The target is a reductase of the EthD family from an unclassified member of the Cyanobacteriota.

Target sequence: MTVSFFAIYKVPADKAVFDAHYFGTHRQLAQAIPGLLDYRINRVVASQMGESDLHMIVELVFESHSALKAAMASPQAKVAAQDVLKFGGEVVRFYVTEPASGPVI

The starting design is an 88-residue minibinder: MKKLKKDDDDDDDNEELLEEIKEALKEAKKALKEYKGFDFDFLIDALDDVYDEASSVSVGNSKKAKRIYRLAQNIIDFSVFMKDLLNN

Predicted structure:
Amino acid sequence: MTVSFFAIYKVPADKAVFDAHYFGTHRQLAQAIPGLLDYRINRVVASQMGESDLHMIVELVFESHSALKAAMASPQAKVAAQDVLKFGGEVVRFYVTEPASGPVI
Amino acid sequence: MKKLKKDDDDDDDNEELLEEIKEALKEAKKALKEYKGFDFDFLIDALDDVYDEASSVSVGNSKKAKRIYRLAQNIIDFSVFMKDLLNN
């Protein structure tokens, strides 16, 4: 059962500046995190509420909770975390998710 | 009997917010320093940086004070999240 680490970004003060740094620097740092099975970067282009309060939804997929924990303890994740605090510290929220198939047990 | 507080509510509110968050930043830093399984130097540095911003900002600069409060809260939350993630 895979698990995912989500980074969800609210709309930043300047989308162009945010995107330039994300794709020019941060993406390479995040790609270096060990154990990644998949790395999905989704720009929010429409919202039921009109203008979205979210700018970007990012998912890092890992094999297990143990793989995620080891990845987040890595020096590569530390570098990525330092970077996200610089360009996105005001707007980022993090979540860990697992596939859901029924009620919480 | 009428307090100057009504005319200075934003300054008093910002001062209270900044003091509240400075205490929370100290507690978050203490919790990270007590954790033995991982070196949180990058988070401790971020907590220290925003503590310094909170200490130097003018309470009359309401926009900046509230932004610092939000940033500090987010870094505190991230510190708790990382500690919990690595501890479990």

The site on the target spans a helical stretch from Lys69 to Lys86, a loop carrying Gly89 and Glu90, and strands bearing Phe5, Val92, Arg93, Phe94 and Val96. All structures here are modeled, and the effects on binding are estimates that no experiment has tested. Each step mutates the reference, the best binder so far.

Step 1 applies D8E, A46L and S56A to the starting design. Only Ala46 reaches the target, grazing its Leu85. Predicted affinity rises sharply, and this variant becomes the reference. Leu46 packs against target Gln82, Leu85 and Lys86, while the other two positions stay out of contact. Its longer nonpolar side chain probably fills space that alanine left open, though it is not tested alone.

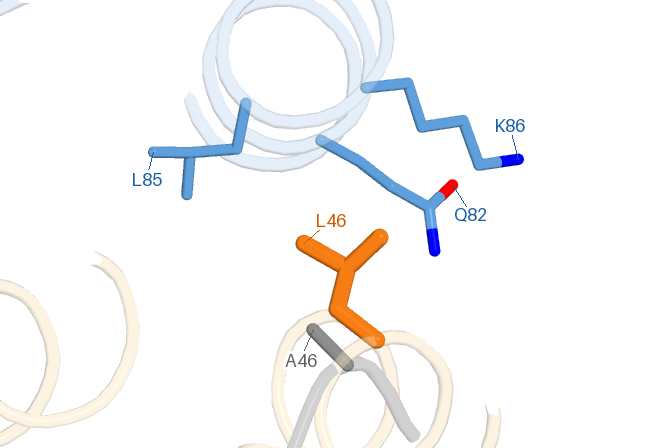
A46L beside target Gln82, Leu85 and Lys86, with the old side chain gray, the new one orange and target residues blue. These views use one predicted model apiece and draw its polar contacts as dashes; only those that persist from model to model count as bonds in the text.

Step 2 tries Y35E, F42Y and F81L. Tyr35 has no steady contact, Phe42 lies against target Lys78 and Gln82, and Phe81 covers target Phe5, Phe94 and Val96. Predicted affinity holds level, so the reference stays. Tyr42 packs much as before, but Leu81 keeps only Phe94. New contacts elsewhere, including binder Met82 with target Phe5, may compensate.

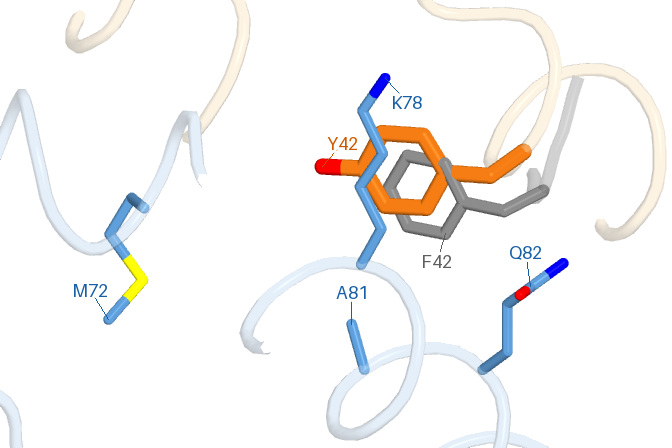
F42Y near target Lys78 and Gln82.

Step 3 combines R70L, L85R and L86K. Binder Arg70 pairs with target Glu90, while binder Leu85 and Leu86 meet target Met72, Ala73 and Lys69. Predicted affinity falls steeply. The variant cannot be placed reliably, so its contacts are unknown; exchanging nonpolar packing for positive charges near Lys69 is a plausible cause.

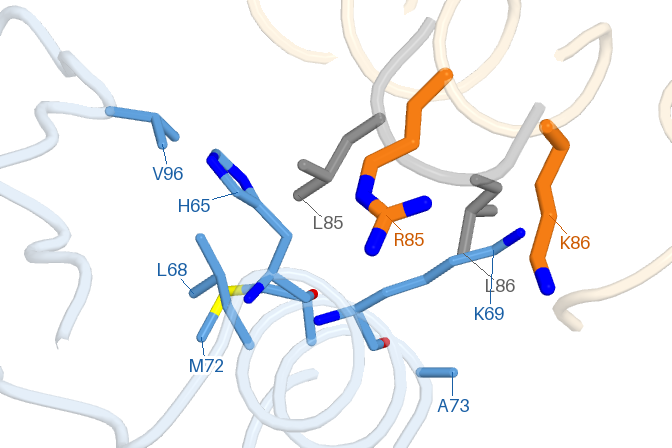
L85R and L86K, overlaid on the reference pose, near target Lys69, Met72 and Ala73.

Step 4 replaces three phenylalanines through F38H, F42L and F78M. Phe38 touches target Ala73 and Lys78, Phe42 also meets Lys78, and Phe78 rests on target Ala81, Leu85 and Phe94. A large fall in predicted affinity follows. Leu42 still packs, but His38 disengages and Met78 loses Ala81, suggesting that broad nonpolar rings cover this surface better.

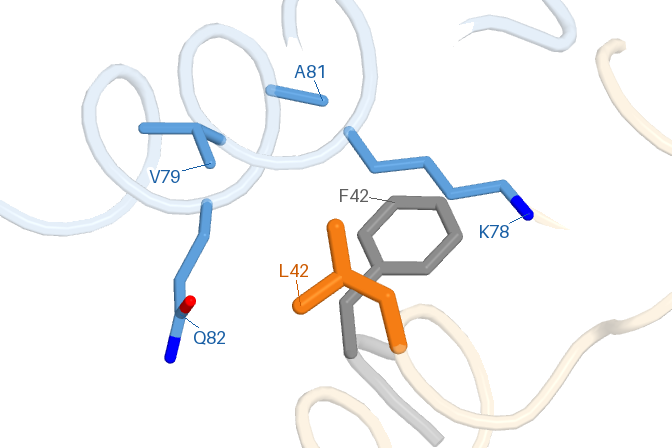
F42L near target Lys78 and Gln82.

Step 5 makes L46V, R67K and L85F. The old residues touch the target around Gln82, at Glu90 and at Met72, respectively. Predicted affinity falls. Lys67 keeps its contact and Phe85 spreads over more surface, but Val46 retains only target Leu85, and binder Phe81 leaves target Phe94. These losses seem to outweigh the added packing.

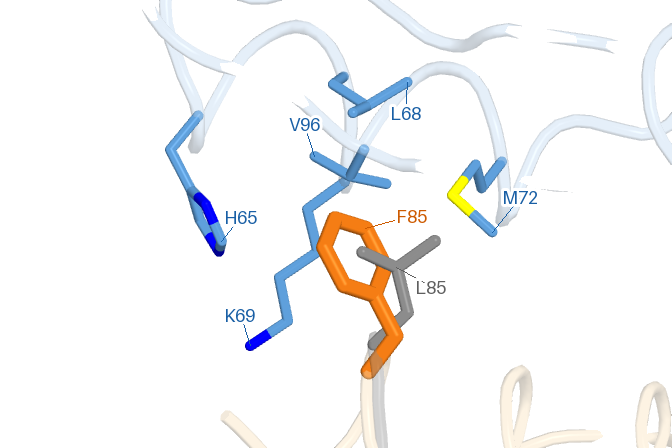
L85F among target His65, Leu68, Lys69, Met72 and Val96.

Step 6 introduces F38Q, L71H and L86Q. Phe38 and Leu86 both touch target Ala73, and Leu71 lies on target Gly89. The result is a fall in predicted affinity. His71 and Gln86 gain hydrogen bonds to the target backbone, yet Gln38 loses target Lys78 and Gln86 loses Ala73. The polar contacts may not repay the lost packing.

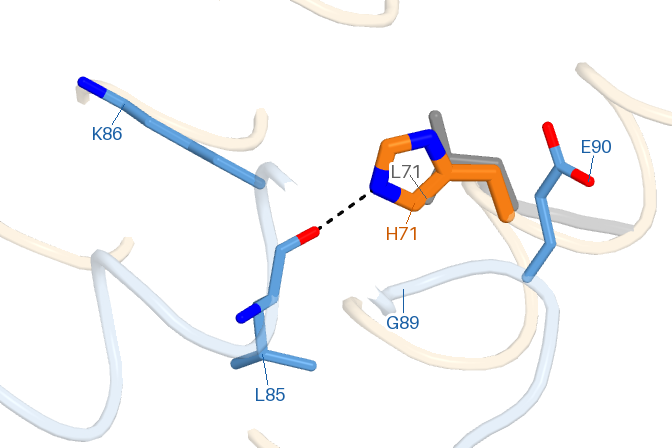
L71H beside target Leu85, Gly89 and Glu90.

Step 7 tests F38Y, R70Y and L85I, at positions touching target Ala73 and Lys78, Glu90, and Met72, respectively. Predicted affinity is essentially unchanged, and the reference stands. Tyr38 keeps its packing and hydrogen-bonds to the Met72 backbone, and Ile85 adds target Val96. These gains may offset the salt bridge lost with Arg70.

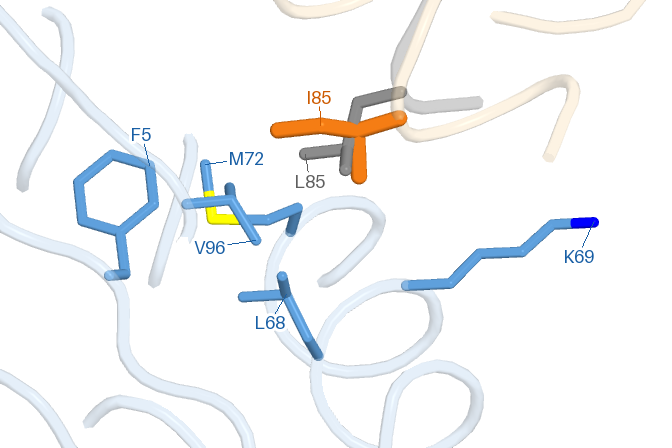
L85I near target Met72 and Val96.

Step 8 brings F38M, L43F and M82Q. Phe38 sits on target Ala73 and Lys78, Leu43 brushes target Leu85, and Met82 meets target Met72. Predicted affinity falls a long way. Phe43 stays marginal, Gln82 bonds to the Met72 backbone, and Met38 loses steady contact. Backbone hydrogen bonds from binder Asp39 and Phe42 also vanish, so the ring at 38 may steady this stretch.

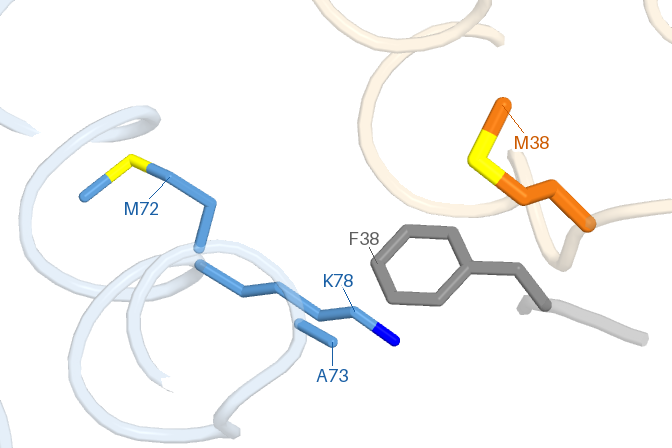
F38M near target Ala73 and Lys78.

Step 9 applies F42Q, R67G and L86A, replacing side chains that lie on target Lys78 and Gln82, Glu90, and Ala73, respectively. Predicted affinity falls heavily. The binder shifts, bringing Gln42 to target Ala73, Ser74 and Pro75, while Gly67 and Ala86 hardly reach the target. Losing several separate supports probably lets it slide.

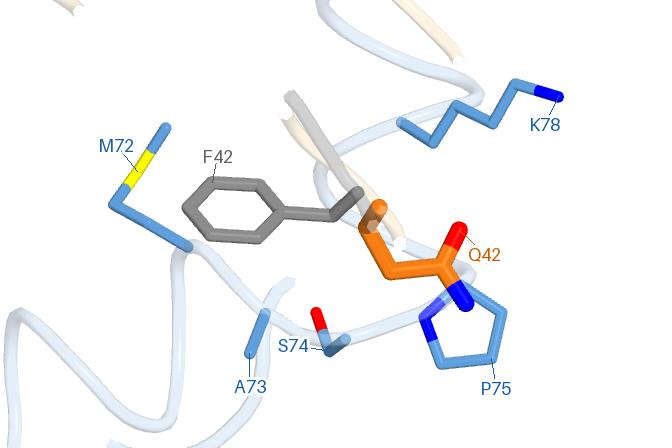
F42Q near target Ala73, Ser74 and Pro75, with the old binder overlaid on the new pose.

Step 10 adds tyrosines through F42Y, D45Y and N74Y. Phe42 and, faintly, Asp45 touch target Gln82; Asn74 hydrogen-bonds to the target's Arg93 and Gly89 backbone. There is a steep fall in predicted affinity. Neither Tyr42 nor Tyr45 holds Gln82, and Tyr74 rests on target Gly89 and Val92 without the former bonds. Its bulky ring likely cannot mimic the small amide.

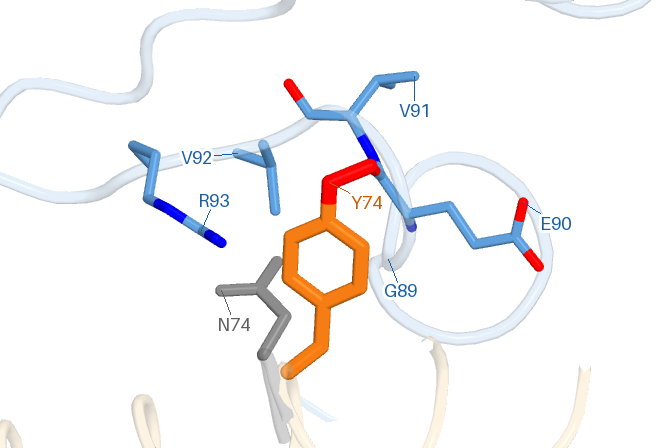
N74Y beside target Gly89, Val92 and Arg93.

Step 11 tries D39N, L46I and F78N. The Asp39 backbone bonds to target Lys78, and Leu46 and Phe78 both press on target Leu85 and its neighbors. Predicted affinity falls sharply. Asn39 loses that bond, Ile46 loses target Lys86, and Asn78 loses target Ala81 while bonding to the backbone of target Val92. An amide probably suits this nonpolar patch poorly.

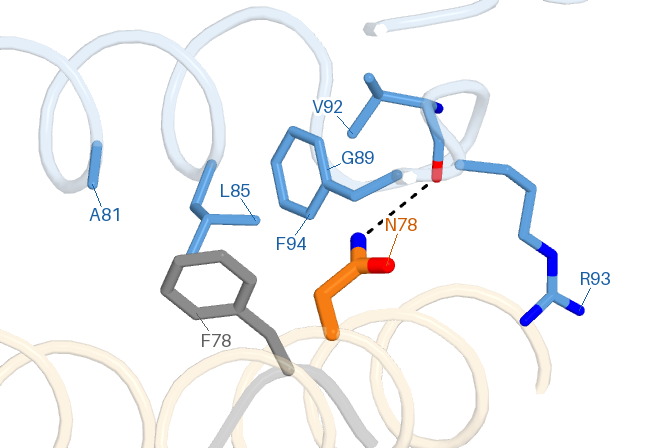
F78N among target Ala81, Leu85, Val92 and Phe94.

Step 12 makes F42V, L43R and L71N. Phe42 contacts target Lys78 and Gln82, Leu43 grazes target Leu85, and Leu71 meets target Gly89. Predicted affinity falls far below the reference. Val42 and Asn71 keep those partners and Arg43 has none, but binder Asn74 loses target Arg93 and binder Phe38 loses target Ala73. The damage may therefore be indirect.

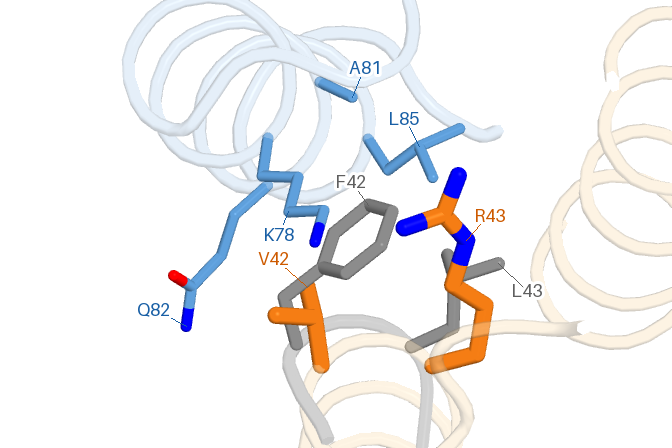
F42V and L43R near target Lys78, Gln82 and Leu85.

Step 13 combines L43Y, R70L and N74S. Leu43 is peripheral, Arg70 pairs with target Glu90, and Asn74 links target Gly89 and Arg93. The fall in predicted affinity is large. Tyr43 makes only glancing contact, Leu70 none, and Ser74 keeps just the Gly89 bond. Serine may be too short to reach both partners.

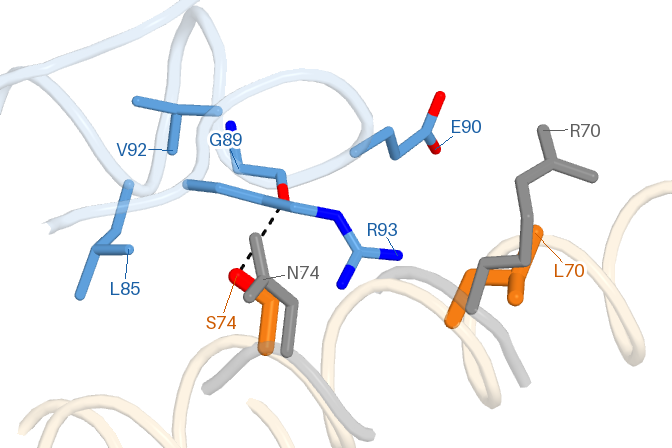
N74S and R70L near target Gly89, Glu90 and Arg93.

Step 14 introduces F38Y, D45R and F81Y. Phe38 touches target Ala73 and Lys78, Asp45 skims target Gln82, and Phe81 covers the target's nonpolar strand patch. Predicted affinity falls drastically, and no dependable pose emerges. Since F38Y is tolerated in step 7, suspicion rests on a buried hydroxyl at 81 or a positive charge at 45, but there are no contacts to settle it.

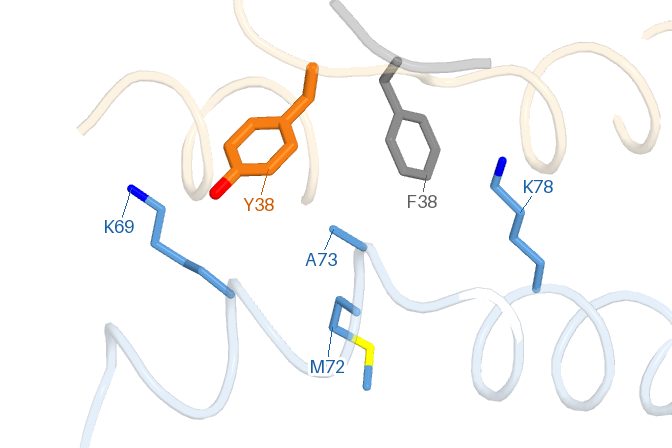
F38Y near target Met72, Ala73 and Lys78.

Step 15 tests F42Y, L71K and D84F. Phe42 lies on target Lys78 and Gln82, Leu71 touches only target Gly89, and Asp84 has no steady partner. Predicted affinity rises, making this the new reference. Lys71 packs along target Lys86, Gly89 and Glu90 and hydrogen-bonds to the Lys86 backbone, while binder Arg67 regains a salt bridge to Glu90. Tyr42 and Phe84 add no contacts, so lysine's long stem and polar tip are the likeliest explanation, though no variant isolates it.

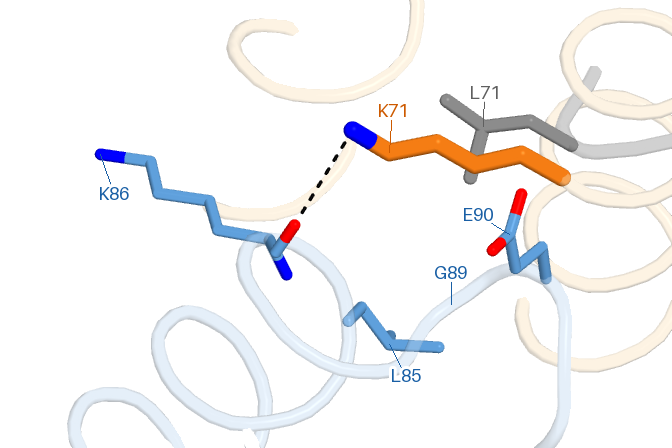
L71K beside target Lys86, Gly89 and Glu90.

Step 16 applies Y42E, K71H and N88W. Tyr42 contacts target Lys78 and Gln82, Lys71 holds target Lys86 and the adjoining loop, and Asn88 brushes target Lys69. Predicted affinity falls. Glu42 forms a salt bridge with Lys78 and Trp88 finds new packing, but His71 trades Lys86 for the backbone of target Leu85, and binder Ile75 loses that leucine. The losses here may matter more than the additions.

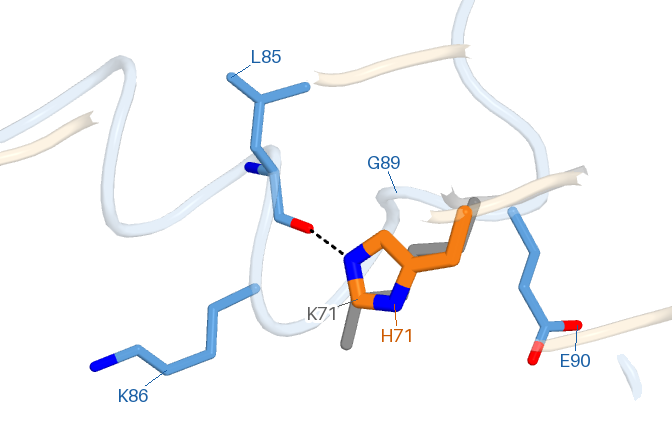
K71H beside target Leu85, Lys86, Gly89 and Glu90.

The best design comes from step 15 and carries D8E, F42Y, A46L, S56A, L71K and D84F, with predicted affinity far above the start.

Final sequence: MKKLKKDEDDDDDNEELLEEIKEALKEAKKALKEYKGFDFDYLIDLLDDVYDEASAVSVGNSKKAKRIYRKAQNIIDFSVFMKFLLNN

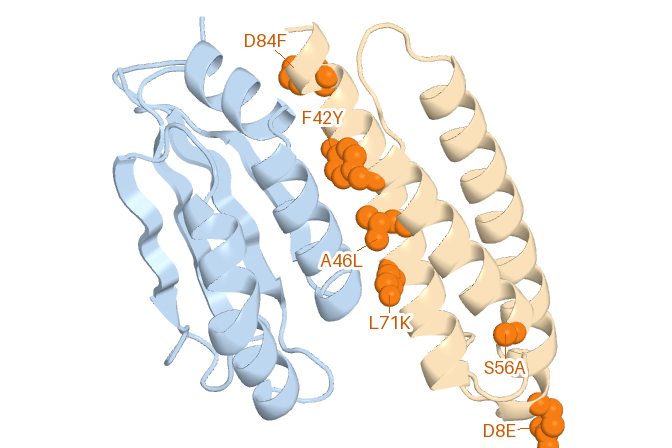
The final complex, with the target pale blue, the binder pale orange and mutated side chains as orange spheres.

Against this target, the predictions favor broad nonpolar packing. On the binder, that means leucine at 46 against target Gln82, Leu85 and Lys86, phenylalanine or tyrosine at 38 and 42 around target Lys78, and phenylalanines at 78 and 81 over target Phe94 and its neighbors. Binder positions 82, 85 and 86 appear best kept nonpolar near target Met72.

Along the target's loop and strand edge, they favor well-placed polar groups: Lys71 reaching the backbone of target Lys86, and Asn74 bonding to target Gly89, Val92 and Arg93. Arg67 and the unmutated Asp77 pair with target Glu90 and Arg93, respectively. The predictions disfavor variants that strip the ring from 38 or 78, put valine or isoleucine at 46, replace Asn74, or place positive charges at 85 and 86, although each of these lessons comes from mutations made in combination.